# A nanobody against a Runella ATP-binding cassette protein

Target sequence: MEPITILEIDSVELSFDERKILQSVYLKIPRYQITSILGRNGCGKSSLLQIVFGTMRATNKSVRVNGRYVESLYRQRNVARYLPQHPLTPSSMKVKDALAWYGVNLNEAKYNKLPTLISQRMGELSGGERRFIEALMVLLSPVPFVLLDEPFTNLAPIYVEVLKQHIVEQKQNKGVLITDHLYREVLDIADQNYLIQNGTTYLLTNPRQELVDRGYLPG

Starting nanobody: QVQLQESGGGLVQPGGSLRLSCAASGLVSSIIYMGWFRQAPGKEREFVAMILLKVGYTDYADSVKGRFTISRDNGKNTVYLQMDSLKPEDTAVYYCAASTTDYFGWRSEDVYDSWGQGTQVTVSS

The two are predicted to dock like this:
């Protein structure tokens, strides 16, 4: 089989009640790179990730893996994993069962509390701890692409730094598509940056300056 | 590539029990989870229960929780739905389904790749 090297998204359109949220969105997510999606709340970042993964219907879309059309990326089990904004796992699932299902090795997680948590249920963890474990579960999965929707949200700064380290290490194995409202944390690690504005995407060539110029960052 | 065969349906009085079986054949090593859906006349097909085969995690629709139990047979790729305390509202065609995806959306019929032909369950006095 050919190695999987690229995920491409083209012609994405999304409307709710005649209001157009996304109009002709384009993204290119190379393997071995961290690609970001930036934009204001309500601009469609989470909807776009759901459409790419196939958990939300779009008015129109083209999602391609190595140039071949894929109707629902989630049906391609060995291609991509997705961390949504809401809890990924059922609250009643034990930590050890979630890790086992996703094929995540405890030693790779680099989280020394994890062995003491494996018998607990996901709903028994603090919200931040659950989020961190779910983010690691997705990120450390043995797949060529991961989609991370606000993985840093509600994490203590020490966990944000650990997760950033993992993301940077994992790009040696996979392509990462990420969004978060912590723009500086994302910009610290991203290799390419897209901005959603007025329902479409723009690839930023000088992201910090362009975000300042457009009012997303203070000067 | 996965074929599913249900059995165990029939007629039962209110408060009674039935046990449904679903045997999987073909490319069974690709199955991640199996579940049961049901469709009453004139209604949409609805989620009943699922089991995640690798780890044994189960989920149930609220309407059957505490009355129905899904289980699996070690090494035979068969799942069972034990239905206790049956009510007239449980009358439906019951469908077994299997998914090869590792997505947590197992309550949606859209994630299931293979379906059985269905078995009738009738709860009537």
């Amino acid at each position: 089989m050919e190695p999987i090297t690229i995920l491409e998204i083209d012609s994405v359109e999304l409307s709710f009640d005649e209001r157009k949220i996304l109009q002709s969105v384009y993204l290119k997510i190379p393997r071995y790179q961290i690609t970001s999606i930036l934009g204001r709340n309500g601009c469609g970042k989470s909807s776009l990730l759901q459409i790419v993964f196939g958990t939300m219907r779009a008015t129109n879309k083209s999602v391609r893996v190595n140039g071949r059309y894929v109707e629902s990326l989630y049906r391609q089990r060995n291609v991509a994993r997705y961390l949504p904004q809401h809890p990924l796992t059922p609250s009643s699932m034990k930590v050890k069962d979630a890790l086992a299902w996703y094929g995540v090795n405890l030693n790779e997680a680099k989280y020394n509390k994890l062995p003491t948590l494996i018998s607990q249920r996901m709903g028994e963890l603090s919200g931040g701890e659950r989020r961190f474990i779910e983010a690691l579960m997705v990120l450390l999965s043995p797949v060529p692409f991961v989609l991370l929707d606000e993985p840093f949200t509600n994490l203590a700064p020490i966990y944000v730094e650990v997760l950033k380290q993992h993301i940077v290490e994992q790009k040696q194995n996979k392509g990462v598509l990420i969004t978060d409202h912590l723009y500086r944390e994302v910009l610290d690690i991203a290799d390419q940056n897209y901005l959603i504005q007025n329902g479409t995407t723009y690839l930023l060539t000088n992201p910090r300056q362009e975000l300042v110029d457009r009012g997303y960052l203070p000067g | 590539q996965v074929q599913l065969q249900e059995s165990g349906g029939g007629l039962v009085q209110p408060g009674g029990s039935l046990r449904l079986s679903c045997a999987a054949s073909g490319l069974v090593s690709s199955i991640i989870y199996m579940g049961w859906f049901r469709q009453a006349p004139g209604k949409e097909r609805e989620f009943v229960a699922m089991i995640l085969l690798k780890v044994g995690y189960t989920d149930y629709a609220d309407s059957v929780k505490g009355r129905f139990t899904i289980s699996r047979d070690n090494g035979k790729n068969t799942v069972y739905l034990q239905m206790d305390s049956l009510k007239p509202e449980d009358t439906a065609v019951y469908y077994c389904a299997a998914s090869t995806t590792d997505y947590f959306g197992w309550r949606s019929e859209d994630v299931y790749d293979s379906w059985g032909q269905g078995t009738q369950v009738t709860v009537s006095s």

The site on this ATP-binding cassette domain-containing protein combines helical residues, including Y74, R75, D97 and W101, with R81 on a strand and loop residues such as R77 and L88 to M93. Nanobody numbering is sequential along the chain, as is the target's.

All structures and binding effects are computed, not measured. Mutations are in the nanobody, and each mutant is built from and compared with the reference, the best design so far.

## 1. Positions 57, 101 and 104

The mutations are Y to L at position 57 in CDR2, and T to R at 101 and F to L at 104 in CDR3. Y57 hydrogen-bonds to target S92, T101 touches target Y74, and F104 lies against target L88, T89, P90, M93, W101 and Y102.

The mutant ranks far worse and cannot be placed reliably. Losing two aromatic rings may matter, but the effects cannot be separated.

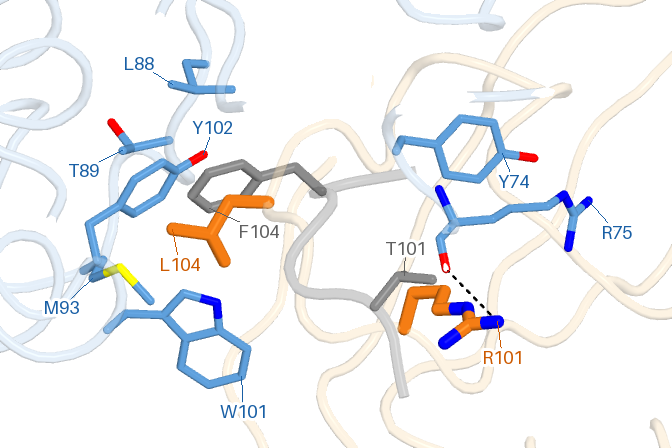
F to L at 104 and T to R at 101, with old side chains gray, new ones orange, and target residues including Y74 and W101 blue. The close-ups each come from a single predicted structure, whose polar contacts are dashed; the description keeps to bonds found in a majority of the models.

## 2. Position 102

D to V at position 102 in CDR3 replaces a salt-bridge partner of target R81.

Binding is predicted to be greatly impaired, and no dependable pose emerges. Valine cannot pair with arginine's charge, which this version of the interface apparently needs.

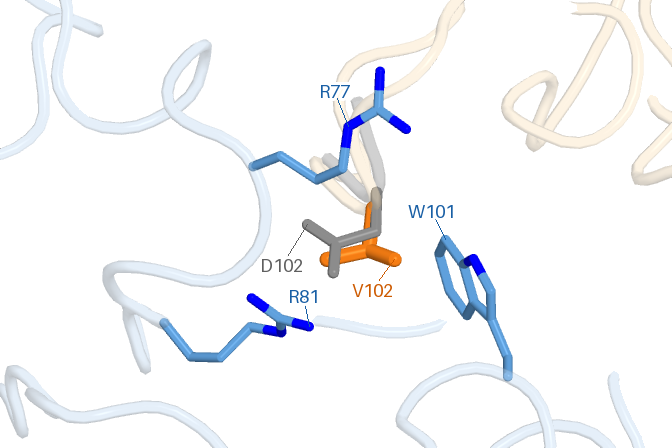
D to V at 102, with target R77, R81 and W101.

## 3. Position 55

V to F at position 55 in CDR2 enlarges a side chain resting on target D97.

The mutant ranks better and becomes the reference. The ring reaches target M93 and W101 as well, while binder Y57 trades its hydrogen bond to target S92 for bonds to D97 and the K94 backbone. Either change could outweigh binder K54's lost bond to target A100.

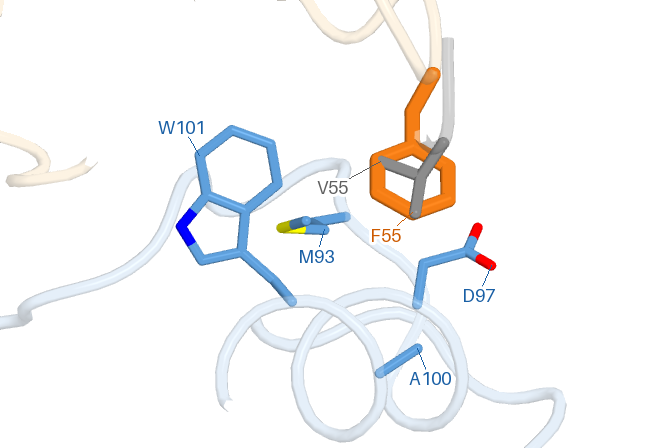
V to F at 55, with target M93, D97 and W101.

## 4. Position 55

F to L at position 55 exchanges the ring touching target M93, D97 and W101 for a smaller aliphatic group.

This is predicted to improve binding and is carried forward. Leucine touches only target W101. The contacts do not explain the gain, but a ring is evidently unnecessary.

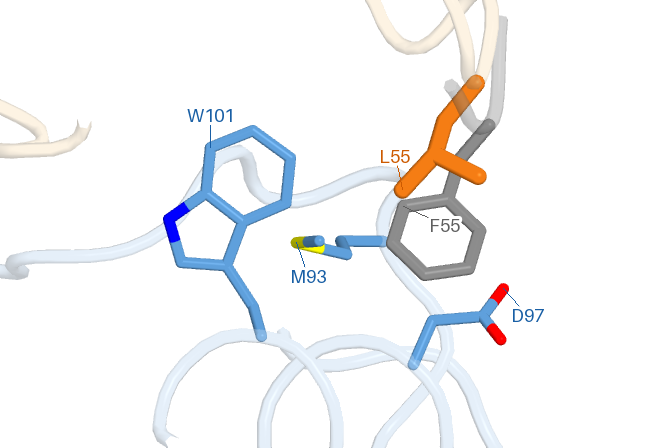
F to L at 55, with target M93, D97 and W101.

## 5. Position 101

T to K at position 101 replaces a threonine that touches target Y74 and hydrogen-bonds to its backbone.

The mutant ranks far worse. Lysine loses that bond and brings positive charge near target R75, whose salt bridge to binder D113 disappears. Repulsion probably contributes.

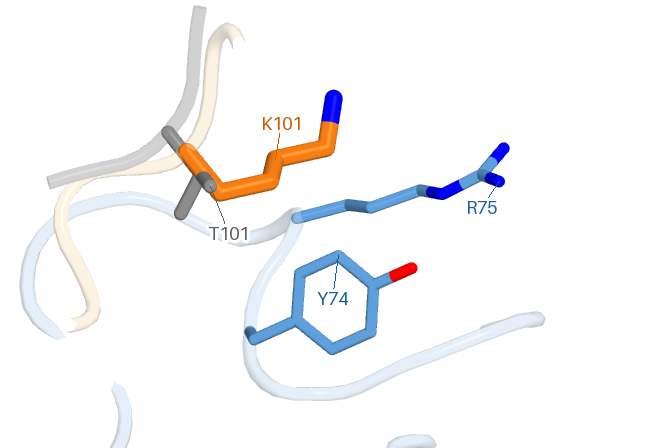
T to K at 101, with target Y74 and R75.

## 6. Positions 104, 106 and 110

CDR3 receives F to Y at position 104, W to T at 106 and D to T at 110. Both old rings cover target L88 to P90, and D110's backbone bonds to target Y74 and R75.

Together they are predicted to impair binding. Y104 keeps only target P90 and W101, T106 only P90, and T110 moves to target T55. Reduced nonpolar coverage is a plausible cause.

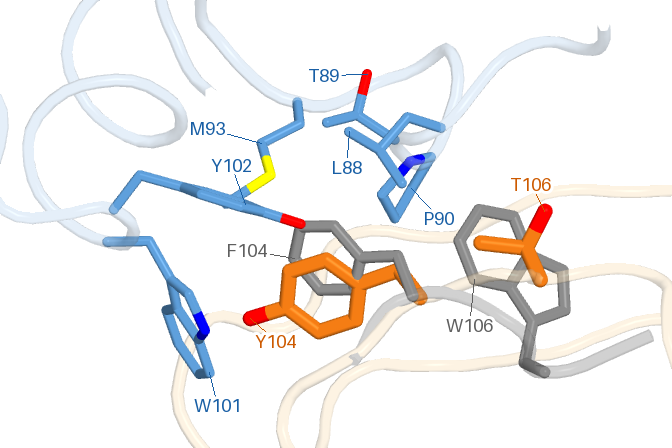
F to Y at 104 and W to T at 106, with target L88, P90 and W101.

## 7. Position 55

L to I at position 55 moves the branch point of a side chain lying on target W101.

The isomer ranks far worse. It leaves target W101 and only grazes M93 and D97, while binder Y57 loses its bonds to target K94 and D97. With size unchanged, shape probably decides the fit in this setting.

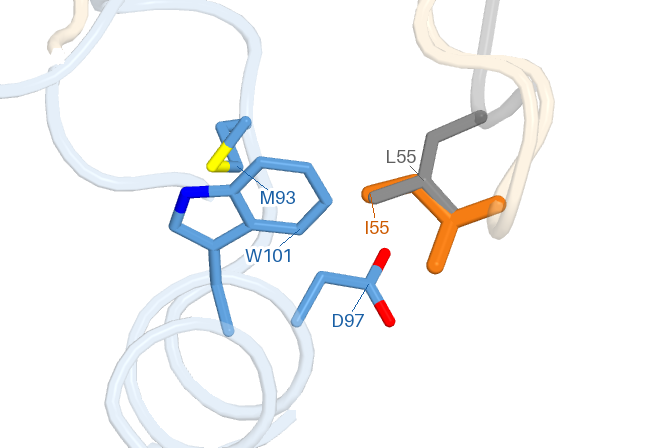
L to I at 55, with target M93, D97 and W101.

## 8. Positions 32, 52, 104 and 110

This mutant combines I to V at position 32 (CDR1), L to F at 52 (CDR2), F to Y at 104 and D to N at 110. I32, L52 and F104 all touch target W101, and D110's backbone bonds to target Y74 and R75.

It ranks worse. F52 gains target P90 and M93, but V32 loses steady contact, Y104 retains only target L88, and N110 only R75. Tyrosine's hydroxyl may suit this nonpolar patch poorly, though its effect is not isolated.

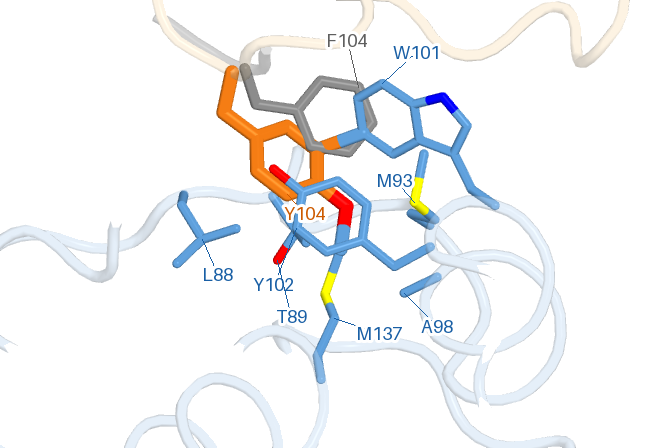
F to Y at 104, with target L88, M93 and W101.

## 9. Positions 32, 55, 102 and 103

The mutations are I to E at position 32, L to G at 55, D to V at 102 and Y to I at 103. I32 and L55 touch target W101, D102 pairs with target R81, and Y103 contacts target F53, T55, Y74 and Y82.

The combination is predicted to improve binding, and all four are kept. The pose shifts: E32 forms a salt bridge with target R77 and a hydrogen bond to W101, and V102 nestles against target R81, W101 and Y102. I103 retains only target Y74, and G55 has no stable contact. The new charge pair may offset the lost one, which could explain why V102 is now tolerated.

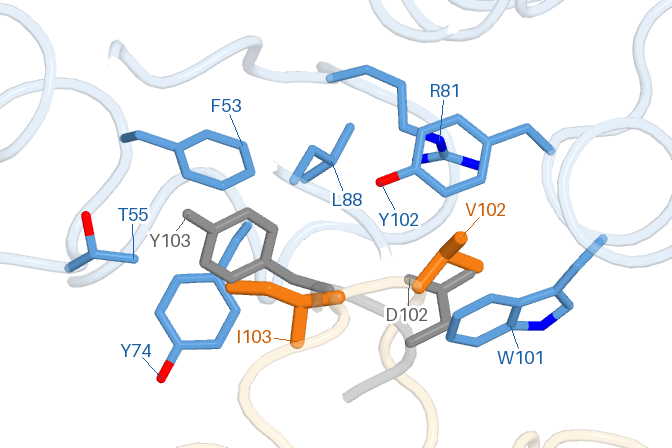
Y to I at 103 and D to V at 102, with target Y74, R81 and W101.

## 10. Position 101

T to G at position 101 removes a side chain now resting on target Y74 and R75.

The mutant ranks far worse. Glycine merely brushes target Y74 and W101, and binder T100 loses a backbone bond to target R77. Threonine probably fills space while steadying the loop.

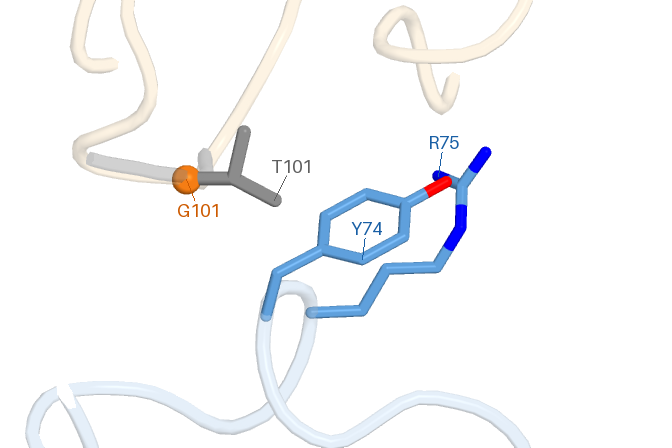
T to G at 101, with target Y74 and R75.

## 11. Positions 55, 105 and 109

G to V at position 55 accompanies two CDR3 mutations, G to S at 105 and E to P at 109. None of the old residues contacts the target consistently.

This mutant ranks better and replaces the reference. V55 meets target D97, while S105 and P109 make no lasting contact. Added packing or a stiffer CDR3 may help, despite binder D110 losing its bond to target Y74.

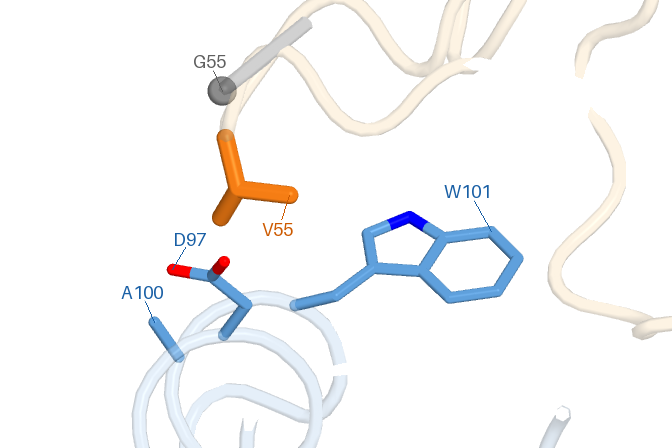
G to V at 55, with target D97, A100 and W101.

## 12. Positions 33, 52 and 101

The mutations are Y to H at position 33 (CDR1), L to G at 52 and T to P at 101. Y33 and L52 touch target W101, and binder T101 touches target Y74 and R75.

The prediction is severely impaired binding. H33 and P101 keep those partners, but G52 hardly reaches target W101, and binder E32, like binder K54, loses a hydrogen bond. A gap beside the tryptophan or proline's backbone constraint could be responsible.

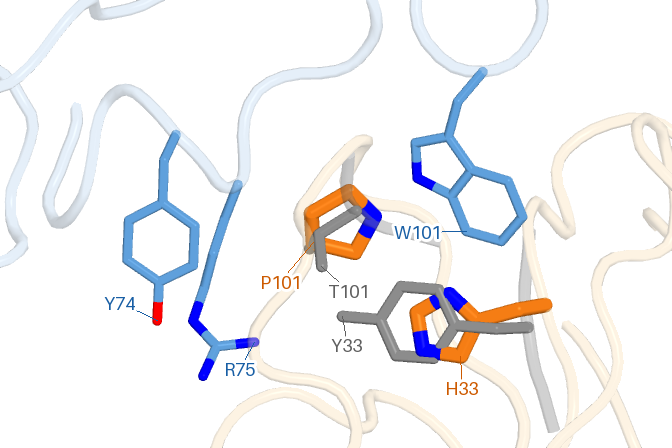
T to P at 101 and Y to H at 33, with target Y74, R75 and W101.

## 13. Position 29

S to Y at position 29 enlarges a CDR1 residue that only skims target R77.

The mutant ranks about the same, so serine stays. Tyrosine makes equally marginal contact, suggesting that this position is peripheral.

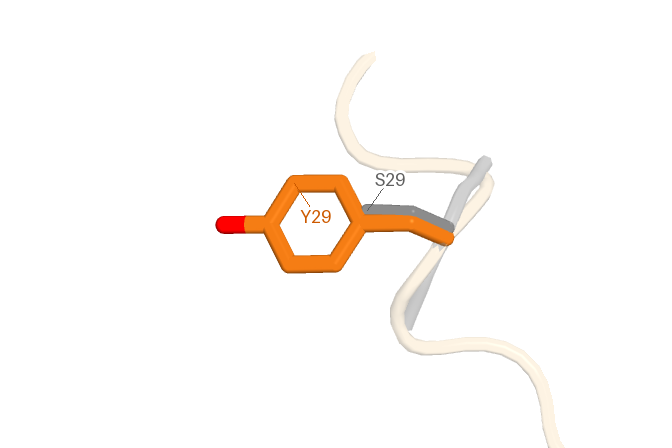
S to Y at 29, with no target residue near enough to draw.

## 14. Positions 55, 101, 102 and 104

Here V to I at position 55 joins T to S at 101, V to D at 102 and F to R at 104. V55 touches target D97, T101 target Y74 and R75, V102 target R81, W101 and Y102, and F104 the patch now extending to target M137.

The mutant ranks far worse, and its pose is uncertain. Charge in the nonpolar patch is one possible cause among several.

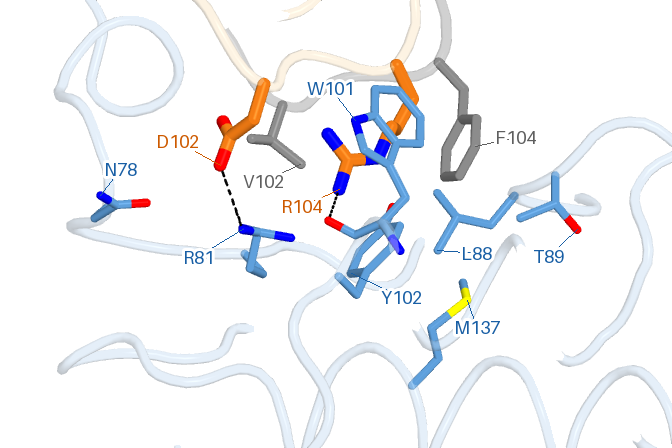
F to R at 104 and V to D at 102, with target R81, L88 and W101.

## 15. Positions 52, 54, 57 and 104

CDR2 receives L to V at position 52, K to M at 54 and Y to V at 57, alongside F to Y at 104. L52 and F104 touch target W101, while K54 and Y57 hydrogen-bond to target A100 and S92, respectively.

These mutations are predicted to impair binding greatly. Both hydrogen bonds vanish, and Y104 relocates to target Y82, P84, H86 and L88. Either disruption could contribute.

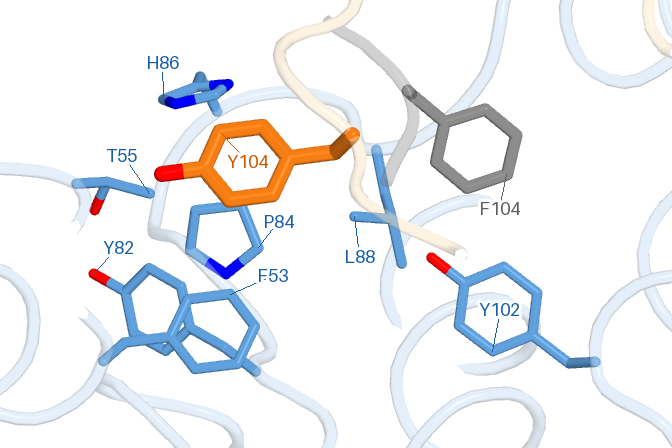
F to Y at 104, with target Y82, P84, H86 and L88.

## The resulting interface

Mutant 11 is the best overall, ranking far better than the start with a confidently predicted interface. Its net changes are E32, V102, I103, S105 and P109.

Final nanobody: QVQLQESGGGLVQPGGSLRLSCAASGLVSSIEYMGWFRQAPGKEREFVAMILLKVGYTDYADSVKGRFTISRDNGKNTVYLQMDSLKPEDTAVYYCAASTTVIFSWRSPDVYDSWGQGTQVTVSS

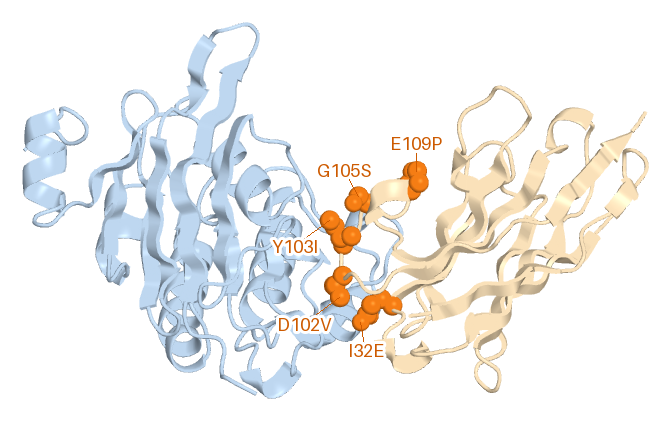
The final complex, with target pale blue, nanobody pale orange and side chains differing from the start as orange spheres.

The predictions favor surrounding target W101 with aromatic and aliphatic side chains: binder Y33, L52, V102, F104 and W106. F104 covers the broadest patch, and every mutant replacing it ranks worse, although all carry other mutations. At the edges, binder K54 and Y57 supply hydrogen bonds.

The favored designs also pair an acid with a target arginine, either binder D102 with R81 or binder E32 with R77. Binder position 101 prefers compact, uncharged threonine beside target Y74 and R75. Position 55 depends on context: leucine beats phenylalanine and isoleucine in one setting, while the best design uses valine.

The predictions argue against lysine or glycine at binder position 101, stripping nonpolar coverage from target L88 to W101, and removing a salt bridge without compensation.